Client: The target is a PIN domain-containing protein from Cyanophyceae: MKPVFADASYWIALFNRNDDLHAIAAELHRSIEAQNTRIITREMVLTEFLNFFTQAVGRTRQQAANSAMETRQYPNITVIPQTTELFDRALNLYTQRPDKQWSLTDCSSFVLMQDLEIQAALTHDKHFEQAGFQVLMRKVTD

The starting binder is a nanobody: QVQLVESGGGLVQPGRSLRLSCAASGYDFSSLDLAWYRQAPGKQRELVASIFTSGYTAYADSVKGRFTISRDNGKNTVYLQMNSLKPEDTAVYYCNVILSDYWGQGTQVTVSS

Folding the sequences together gives this model.
């Protein structure tokens, strides 16, 4: 089974039951568990996840932190550490594509996915499609 | 190992309908989460619709209200009912097992006057 990359939008949607994308994230999570799919994610992605909950206080903020700490312990999840080398390569891509609205996090994700030959991402972000990757989350309901 | 075979494509005029089928074999179909993708010439392959074993469905904005994904576990088949077809729906349509490398060969849909 080939691994999939998980972006911050997947983690946020999965954790936050009020997120518009919670339902599709929960279905994907069930499918991942059923197939024991390998997930690759990054420290920079988990940073964005936690930063999203900066406005939350008390139990919600603590639960988000606990979830981030737990992702490193799941056998099917690999959290790739942030390195100067990966940052520099992401920044190079960022400067080479001033025509795109790709964040530095996007660029580092694309670099990593190319290195690891990962073709699909748990995200709804169209930037991943623009970079040539499959997007696994789209939220449209009637 | 799963095998997927798409059918039902063709040439149709704008405003008409087509129904695509994807027959699956080689695995327990009732346990599969399935999607339709499409790829127009010179464009990236894009997700069109998904159907999960729970019955949950999701659609791209561009096809919402016009396309319906469904499944028949008795026939090991997933369907895409495409109504009110537009020239921009012209593409090769692919069936896929979600979170896998299992893809069909695709079926061509051409919407042209």
């Amino acid at each position: 089974m080939k691994p999939v990359f998980a972006d911050a939008s997947y983690w946020i949607a999965l954790f936050n039951r009020n997120d518009d994308l919670h339902a599709i994230a929960a279905e994907l999570h069930r499918s991942i568990e059923a197939q024991n799919t390998r997930i690759i994610t990054r420290e920079m992605v988990l940073t964005e996840f936690l930063n999203f909950f900066t406005q939350a206080v008390g139990r919600t903020r603590q639960q988000a932190a606990n979830s981030a700490m737990e992702t490193r312990q799941y056998p099917n999840i690999t959290v790739i550490p942030q390195t100067t080398e990966l940052f520099d390569r992401a920044l190079n891509l960022y400067t080479q594509r001033p025509d795109k609205q790709w964040s530095l996090t996007d660029c580092s994700s694309f670099v990593l996915m190319q290195d690891l030959e990962i073709q699909a991402a748990l995200t709804h972000d169209k930037h991943f499609e623009q970079a040539g990757f499959q997007v696994l989350m789209r939220k449209v309901t009637d | 190992q799963v095998q997927l075979v798409e059918s039902g494509g063709g040439l149709v005029q704008p405003g008409r309908s087509l129904r695509l089928s994807c027959a699956a074999s080689g695995y327990d179909f009732s346990s599969l989460d399935l999607a339709w993708y499409r790829q127009a010439p010179g464009k990236q392959r894009e997700l069109v619709a998904s159907i999960f074993t729970s019955g949950y469905t999701a659609y791209a904005d561009s096809v919402k209200g016009r396309f319906t994904i469904s499944r028949d576990n008795g026939k090991n088949t997933v369907y895409l009912q495409m109504n009110s077809l537009k020239p921009e729906d012209t593409a090769v349509y692919y069936c896929n097992v979600i979170l896998s490398d299992y893809w069909g060969q695709g079926t061509q849909v051409t919407v042209s006057s």

How does it sit?

Consultant: Numbering sequentially along each chain, the binder's CDR2 residues Phe52 and Tyr56 lie against a target helix around Ile24 and Glu27. Its CDR1 residue Asp33 forms a salt bridge with target Arg30 and a hydrogen bond to Ser31. From CDR3, Leu99 rests on target Val4, Ser31 and Ile32, while the framework meets the target's C-terminal stretch. These structures and all the binding outcomes are computed, not measured.

Client: Call the best design so far the parent. What about F52R/D101E? Binder Phe52 touches target Ile24, Glu27 and Leu28, and binder Asp101 touches target Lys2.

Consultant: Predicted binding is far weaker, with no reliable placement on the target. Arginine may suit that partly hydrophobic patch poorly, though the edits cannot be separated.

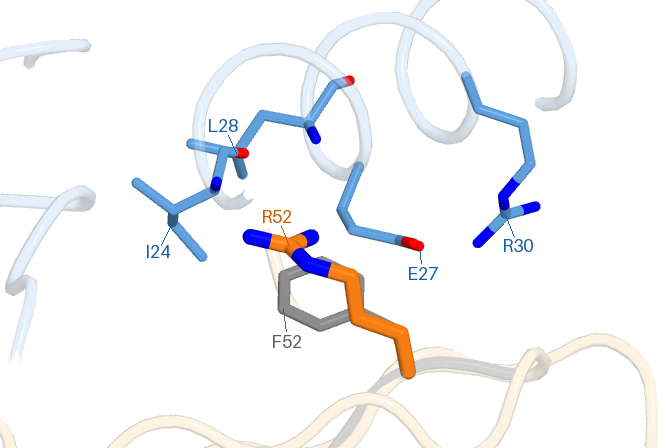
F52R beside target Ile24, Glu27, Leu28 and Arg30, with the old side chain gray, the new orange and target residues blue. In every panel, a dashed line is a polar contact in that particular model; the text counts only contacts that most of the models share.

Client: And F29V/T53S? Binder Phe29 has no consistent contact, and Thr53 hydrogen-bonds to target Arg30.

Consultant: Expected affinity is about the same, so the parent stays. Serine retains the hydroxyl and the bond, and binder Leu47 picks up target Leu136.

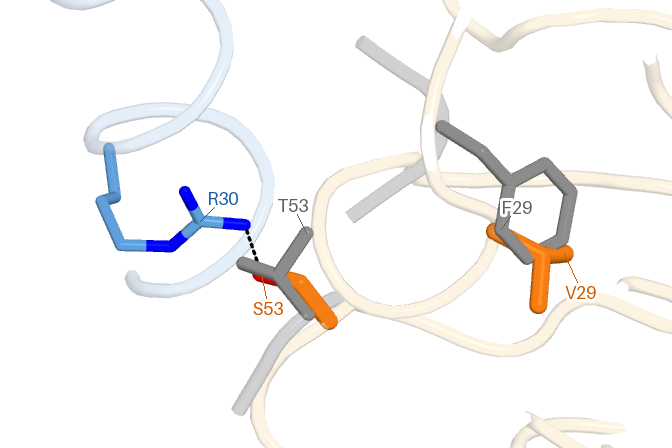
F29V/T53S with target Arg30.

Client: What of Y59L/I98Y/L99H? Binder Tyr59 grazes target Lys139, Ile98's backbone bonds to target Gln35, and Leu99 covers target Val4, Ser31 and Ile32.

Consultant: This mutant is predicted to bind far worse and has no dependable pose. Polar histidine in leucine's greasy site is one plausible cause.

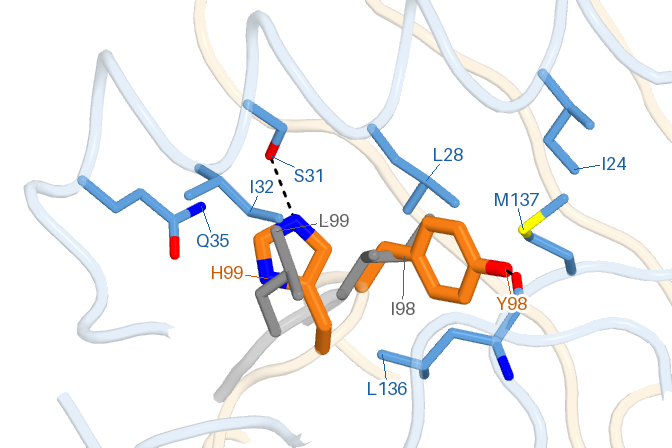
I98Y/L99H near target Leu28, Ser31, Ile32 and Gln35.

Client: In T53E/Y59M/D101W, the old residues respectively bond to target Arg30, brush Lys139 and touch Lys2. What happens?

Consultant: The edits are expected to reduce affinity sharply. No clear complex emerges, so contacts cannot tell us which edit is responsible.

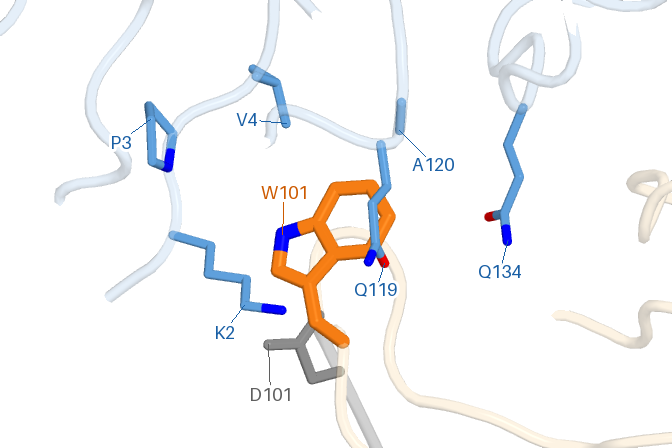
D101W near target Lys2, Val4 and Gln134.

Client: How about A58M/I98Q? Binder Ala58 scarcely reaches target Ile24 and Val140, and Ile98 has its backbone bond to target Gln35.

Consultant: It is predicted to bind more weakly. Methionine reaches target Ile24, Met137 and Arg138, and glutamine keeps the backbone bond, so the contacts leave the loss unexplained.

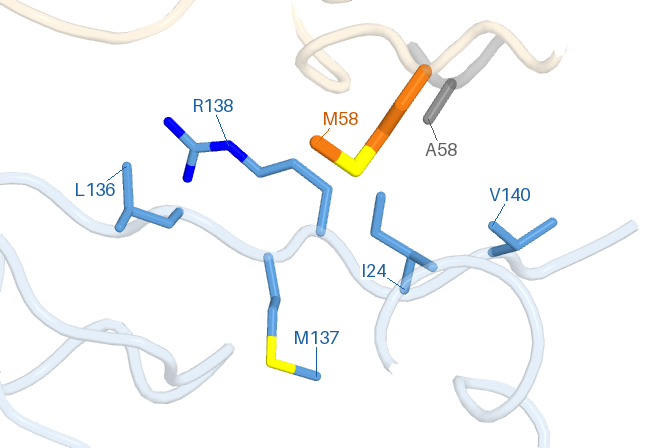
A58M among target Ile24, Met137 and Arg138.

Client: F52Y/A58G changes that same lightly touching alanine, plus the ring on target Ile24, Glu27 and Leu28. How does it fare?

Consultant: Predicted binding is weaker. Tyrosine keeps target Ile24 and Glu27 but loses Leu28, and glycine only skims target Lys139. The added hydroxyl may shift the ring, or glycine may loosen the backbone.

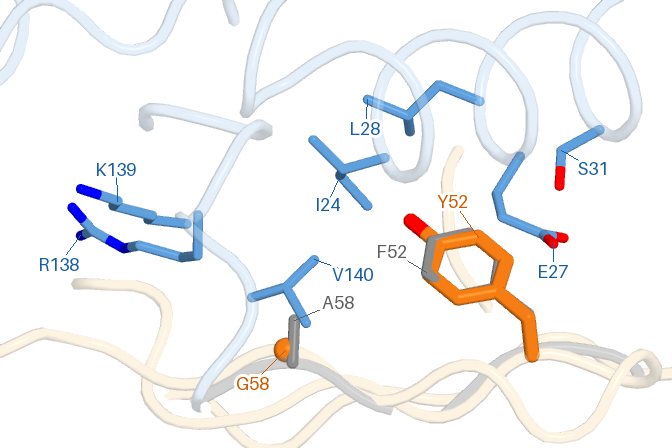
F52Y/A58G with target Ile24, Glu27, Leu28 and Lys139.

Client: And D28A/F29V/T53S? Of these binder residues, only Thr53 has a steady partner, target Arg30.

Consultant: Predicted binding is essentially unchanged, and the parent stays. Serine again keeps the bond, though binder Lys64 loses its bond to target Thr141. The two CDR1 positions seem tolerant of these smaller residues.

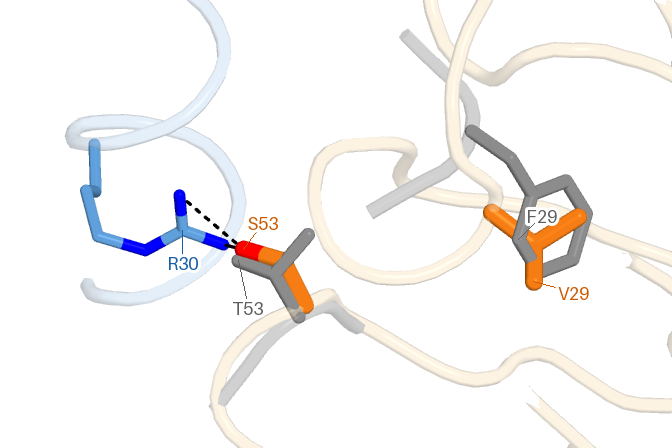
F29V/T53S beside target Arg30.

Client: What about F52H/Y59T, replacing the ring on target Ile24, Glu27 and Leu28 and the tyrosine grazing target Lys139?

Consultant: By the model, it is far less likely to bind, and its position is uncertain. Histidine, like arginine and tyrosine, is more polar than phenylalanine, which may matter on this patch.

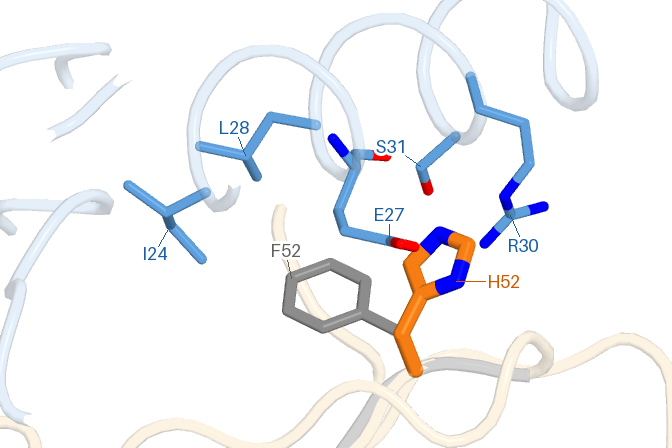
F52H beside target Ile24, Glu27 and Leu28.

Client: Consider Y56R/Y59K/I98T. Binder Tyr56 lies on target Ala23, Ile24 and Glu27, Tyr59 grazes target Lys139, and Ile98 bonds to target Gln35.

Consultant: This mutant is predicted to bind more tightly and becomes the parent. Arginine contacts target Ala23, Glu27 and Val140. Lysine pairs backbone to backbone with target Lys139 and touches Thr141, while threonine keeps the Gln35 bond. Binder Ala58 and Ala60 also gain target Arg138. Positive charge near the glutamate and a closer fit to the target's tail may both help.

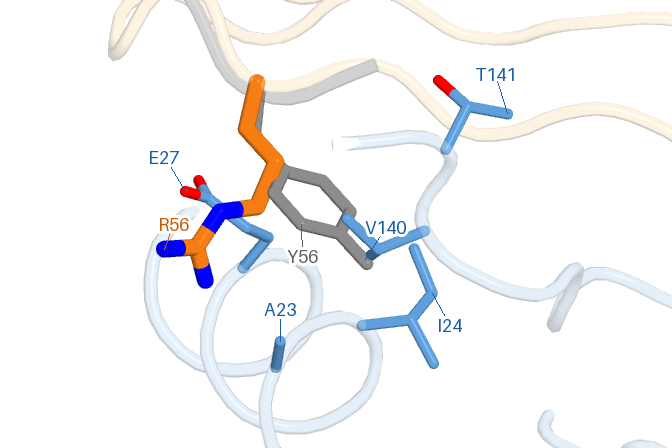
Y56R with target Ala23, Glu27 and Val140.

Client: From that parent, S54Y/T98I/L99V? Binder Ser54 bonds to target Glu27, Thr98 bonds to target Gln35, and Leu99 touches target Ser31 and Ile32.

Consultant: Expected affinity falls steeply, with no trustworthy pose. Tyrosine may be too bulky to replace serine's bond, or valine too short to fill leucine's place.

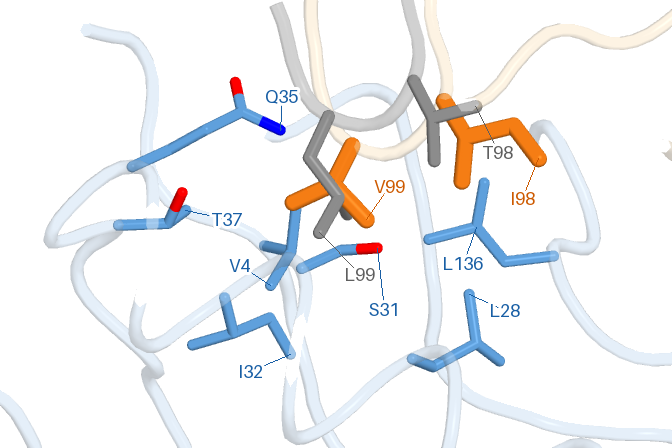
T98I/L99V near target Ser31, Ile32 and Gln35.

Client: And D33T/T53F/R56K? Binder Asp33 bonds to target Ser31, Thr53 now lacks a steady partner, and Arg56 touches target Ala23, Glu27 and Val140.

Consultant: It is predicted to bind far worse. The nanobody sits differently, with threonine skimming target Gln114, phenylalanine on Glu117 and lysine on Gln119. Together the edits probably undo the fit to the original helix.

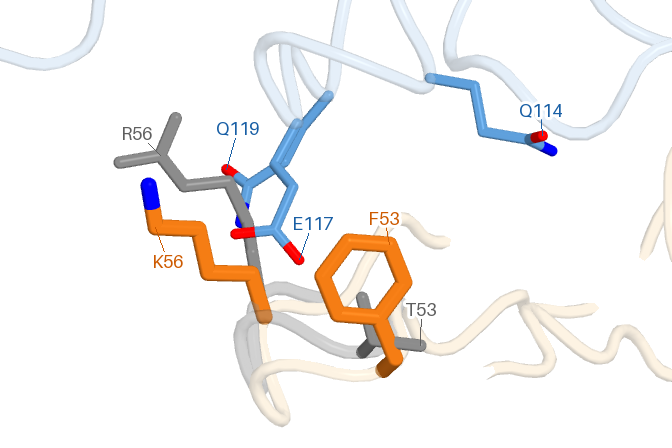
T53F/R56K with target Gln114, Glu117 and Gln119.

Client: What about D33S/L99S/D101L? The old residues meet target Ser31, Ser31 with Ile32, and Lys2, respectively.

Consultant: Predicted binding is much weaker, and no settled arrangement appears. Small, polar serine probably cannot replace the binder's Leu99, although the other edits may contribute.

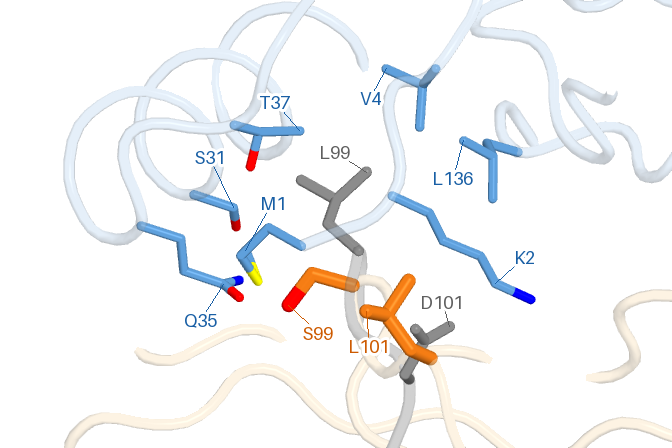
L99S/D101L near target Lys2, Val4 and Ser31.

Client: Take T57I/K59Y. Binder Thr57 bonds to target Thr141 through backbone and side chain, and Lys59 pairs with target Lys139 and touches Thr141.

Consultant: The pair is expected to enhance affinity and is carried forward. Isoleucine keeps the backbone bonds without the side-chain bond, and the restored tyrosine merely brushes target Arg138. Binder Leu99 gains target Leu28 and a backbone bond to Thr37, while binder Glu46 no longer sits near the like-charged target Glu129. A subtle reseating may explain the gain.

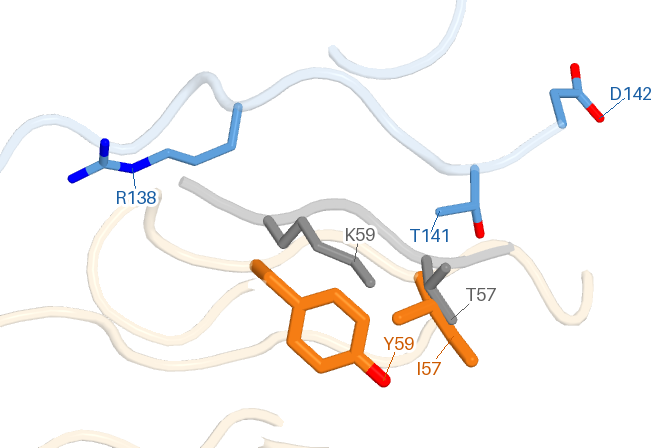
T57I/K59Y with target Arg138, Thr141 and Asp142.

Client: How does R56Y/A58S compare? In this parent, Arg56 forms salt bridges with target Glu27 and Asp142 and touches Val140, though it lies near target Arg30. Binder Ala58 rests on target Arg138.

Consultant: It is predicted to bind far more weakly. Tyrosine covers target Ala23, Ile24, Glu27 and Val140, serine hardly reaches Arg138, and binder Ile57 loses its bonds to target Thr141. Without the salt bridges, the tail may be held less well.

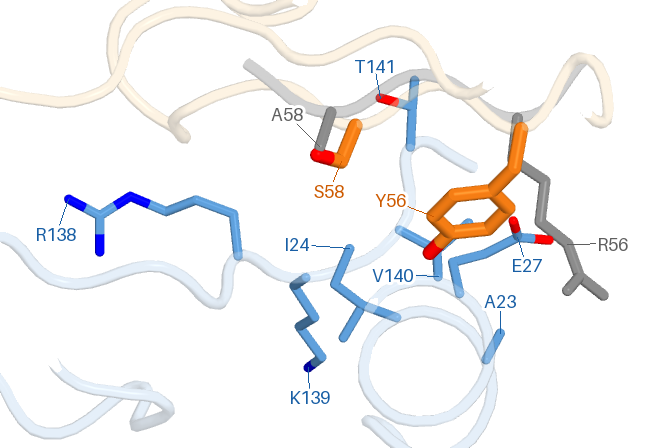
R56Y/A58S with target Ile24, Glu27, Arg138 and Val140.

Client: And D33W/F52Y? Binder Asp33 bonds to target Ser31 near the like-charged Glu27, and binder Phe52 covers target Ile24, Glu27 and Leu28.

Consultant: The model makes binding far less likely and offers no firm pose. Tryptophan may crowd the helix, outweighing any relief of charge repulsion, and tyrosine again adds polarity.

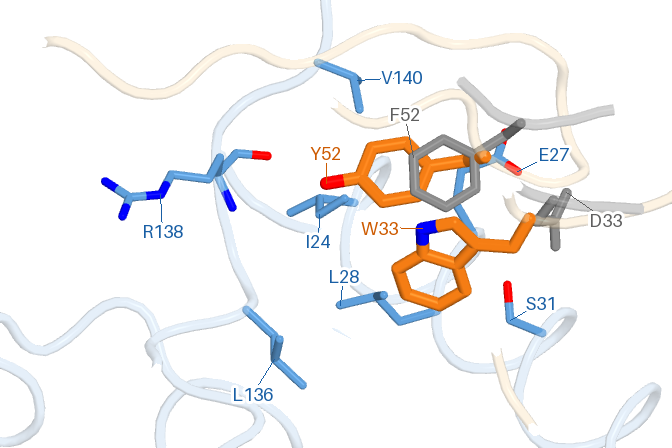
D33W/F52Y beside target Ile24, Glu27, Leu28 and Ser31.

Client: What of L99E/S100A? Binder Leu99 sits on target Val4, Leu28 and Ile32 with a backbone bond to Thr37, and binder Ser100 touches target Gln35.

Consultant: These edits are expected to reduce affinity greatly, leaving the placement unresolved. Burying a carboxylate among hydrophobic side chains is the likeliest cost.

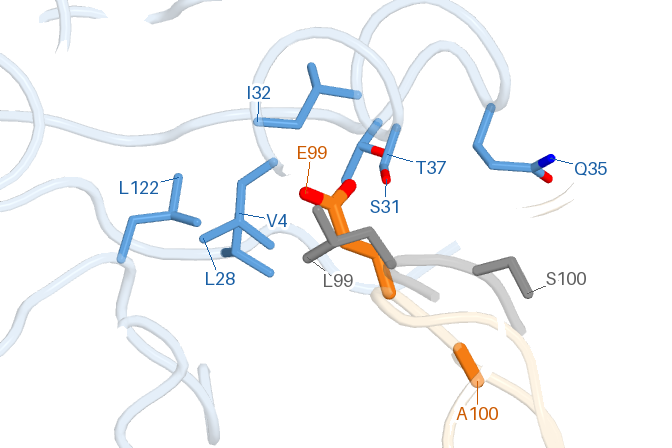
L99E/S100A among target Val4, Leu28, Ile32 and Gln35.

Client: How about F52Y/A58H/Y102F? Binder Phe52 covers target Ile24, Glu27 and Leu28, Ala58 meets target Arg138, and Tyr102 grazes target Gln35.

Consultant: Predicted binding is far weaker, without a credible pose. Every mutant replacing binder Phe52 or Ala58 fares worse, suggesting snug sites, though neither changes alone.

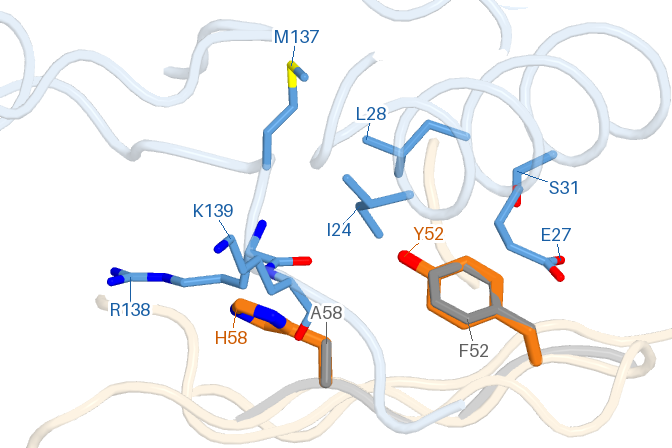
F52Y/A58H near target Ile24, Leu28 and Arg138.

Client: And R56Y/I57T? Binder Arg56 bridges target Glu27 and Asp142, and Ile57's backbone bonds to target Thr141.

Consultant: This mutant is predicted to bind much worse. Tyrosine returns to target Ala23, Ile24 and Glu27, threonine scarcely meets Thr141, and binder Leu99 loses target Leu28 and Thr37. Since threonine bonds to the tail in an earlier parent carrying Arg56, losing arginine is the likelier cause.

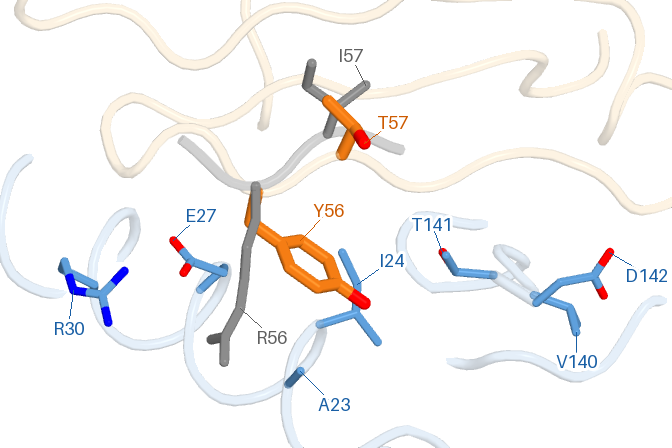
R56Y/I57T with target Glu27, Thr141 and Asp142.

Client: Which design is best overall?

Consultant: The one carrying Y56R/T57I/I98T, predicted to bind far more tightly than the start, with a confidently modelled interface: QVQLVESGGGLVQPGRSLRLSCAASGYDFSSLDLAWYRQAPGKQRELVASIFTSGRIAYADSVKGRFTISRDNGKNTVYLQMNSLKPEDTAVYYCNVTLSDYWGQGTQVTVSS

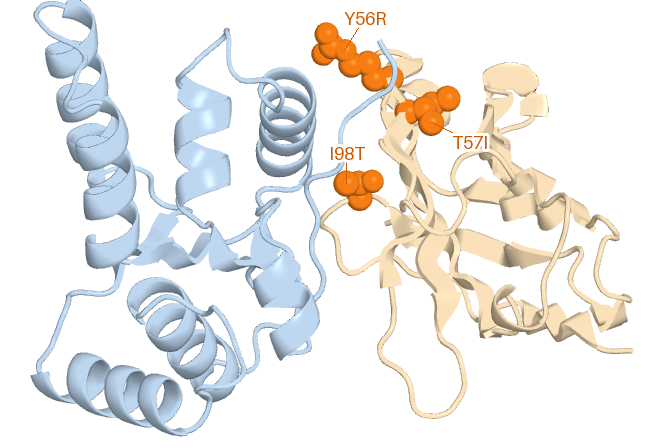
The whole final complex, target pale blue and binder pale orange, with side chains that differ from the start as orange spheres.

Client: So what does this target want from a binder?

Consultant: The predictions favor two hydrophobic binder anchors: Phe52 on target Ile24 and Leu28, and Leu99 on target Val4, Leu28 and Ile32. They favor binder Arg56 spanning target Glu27 and Asp142, with Ile57's backbone paired to target Thr141. Around these, the binder's side chains stay small: Asp33 bonds to target Ser31, Ser54 bonds to target Glu27, Ala58 fits against target Arg138, and Thr98 touches target Ser31.

Because the edits come in groups, each residue's role is an inference. Still, the predictions argue against polar or charged replacements at either anchor, added bulk at binder positions 33, 54 and 58, and giving up the arginine at 56.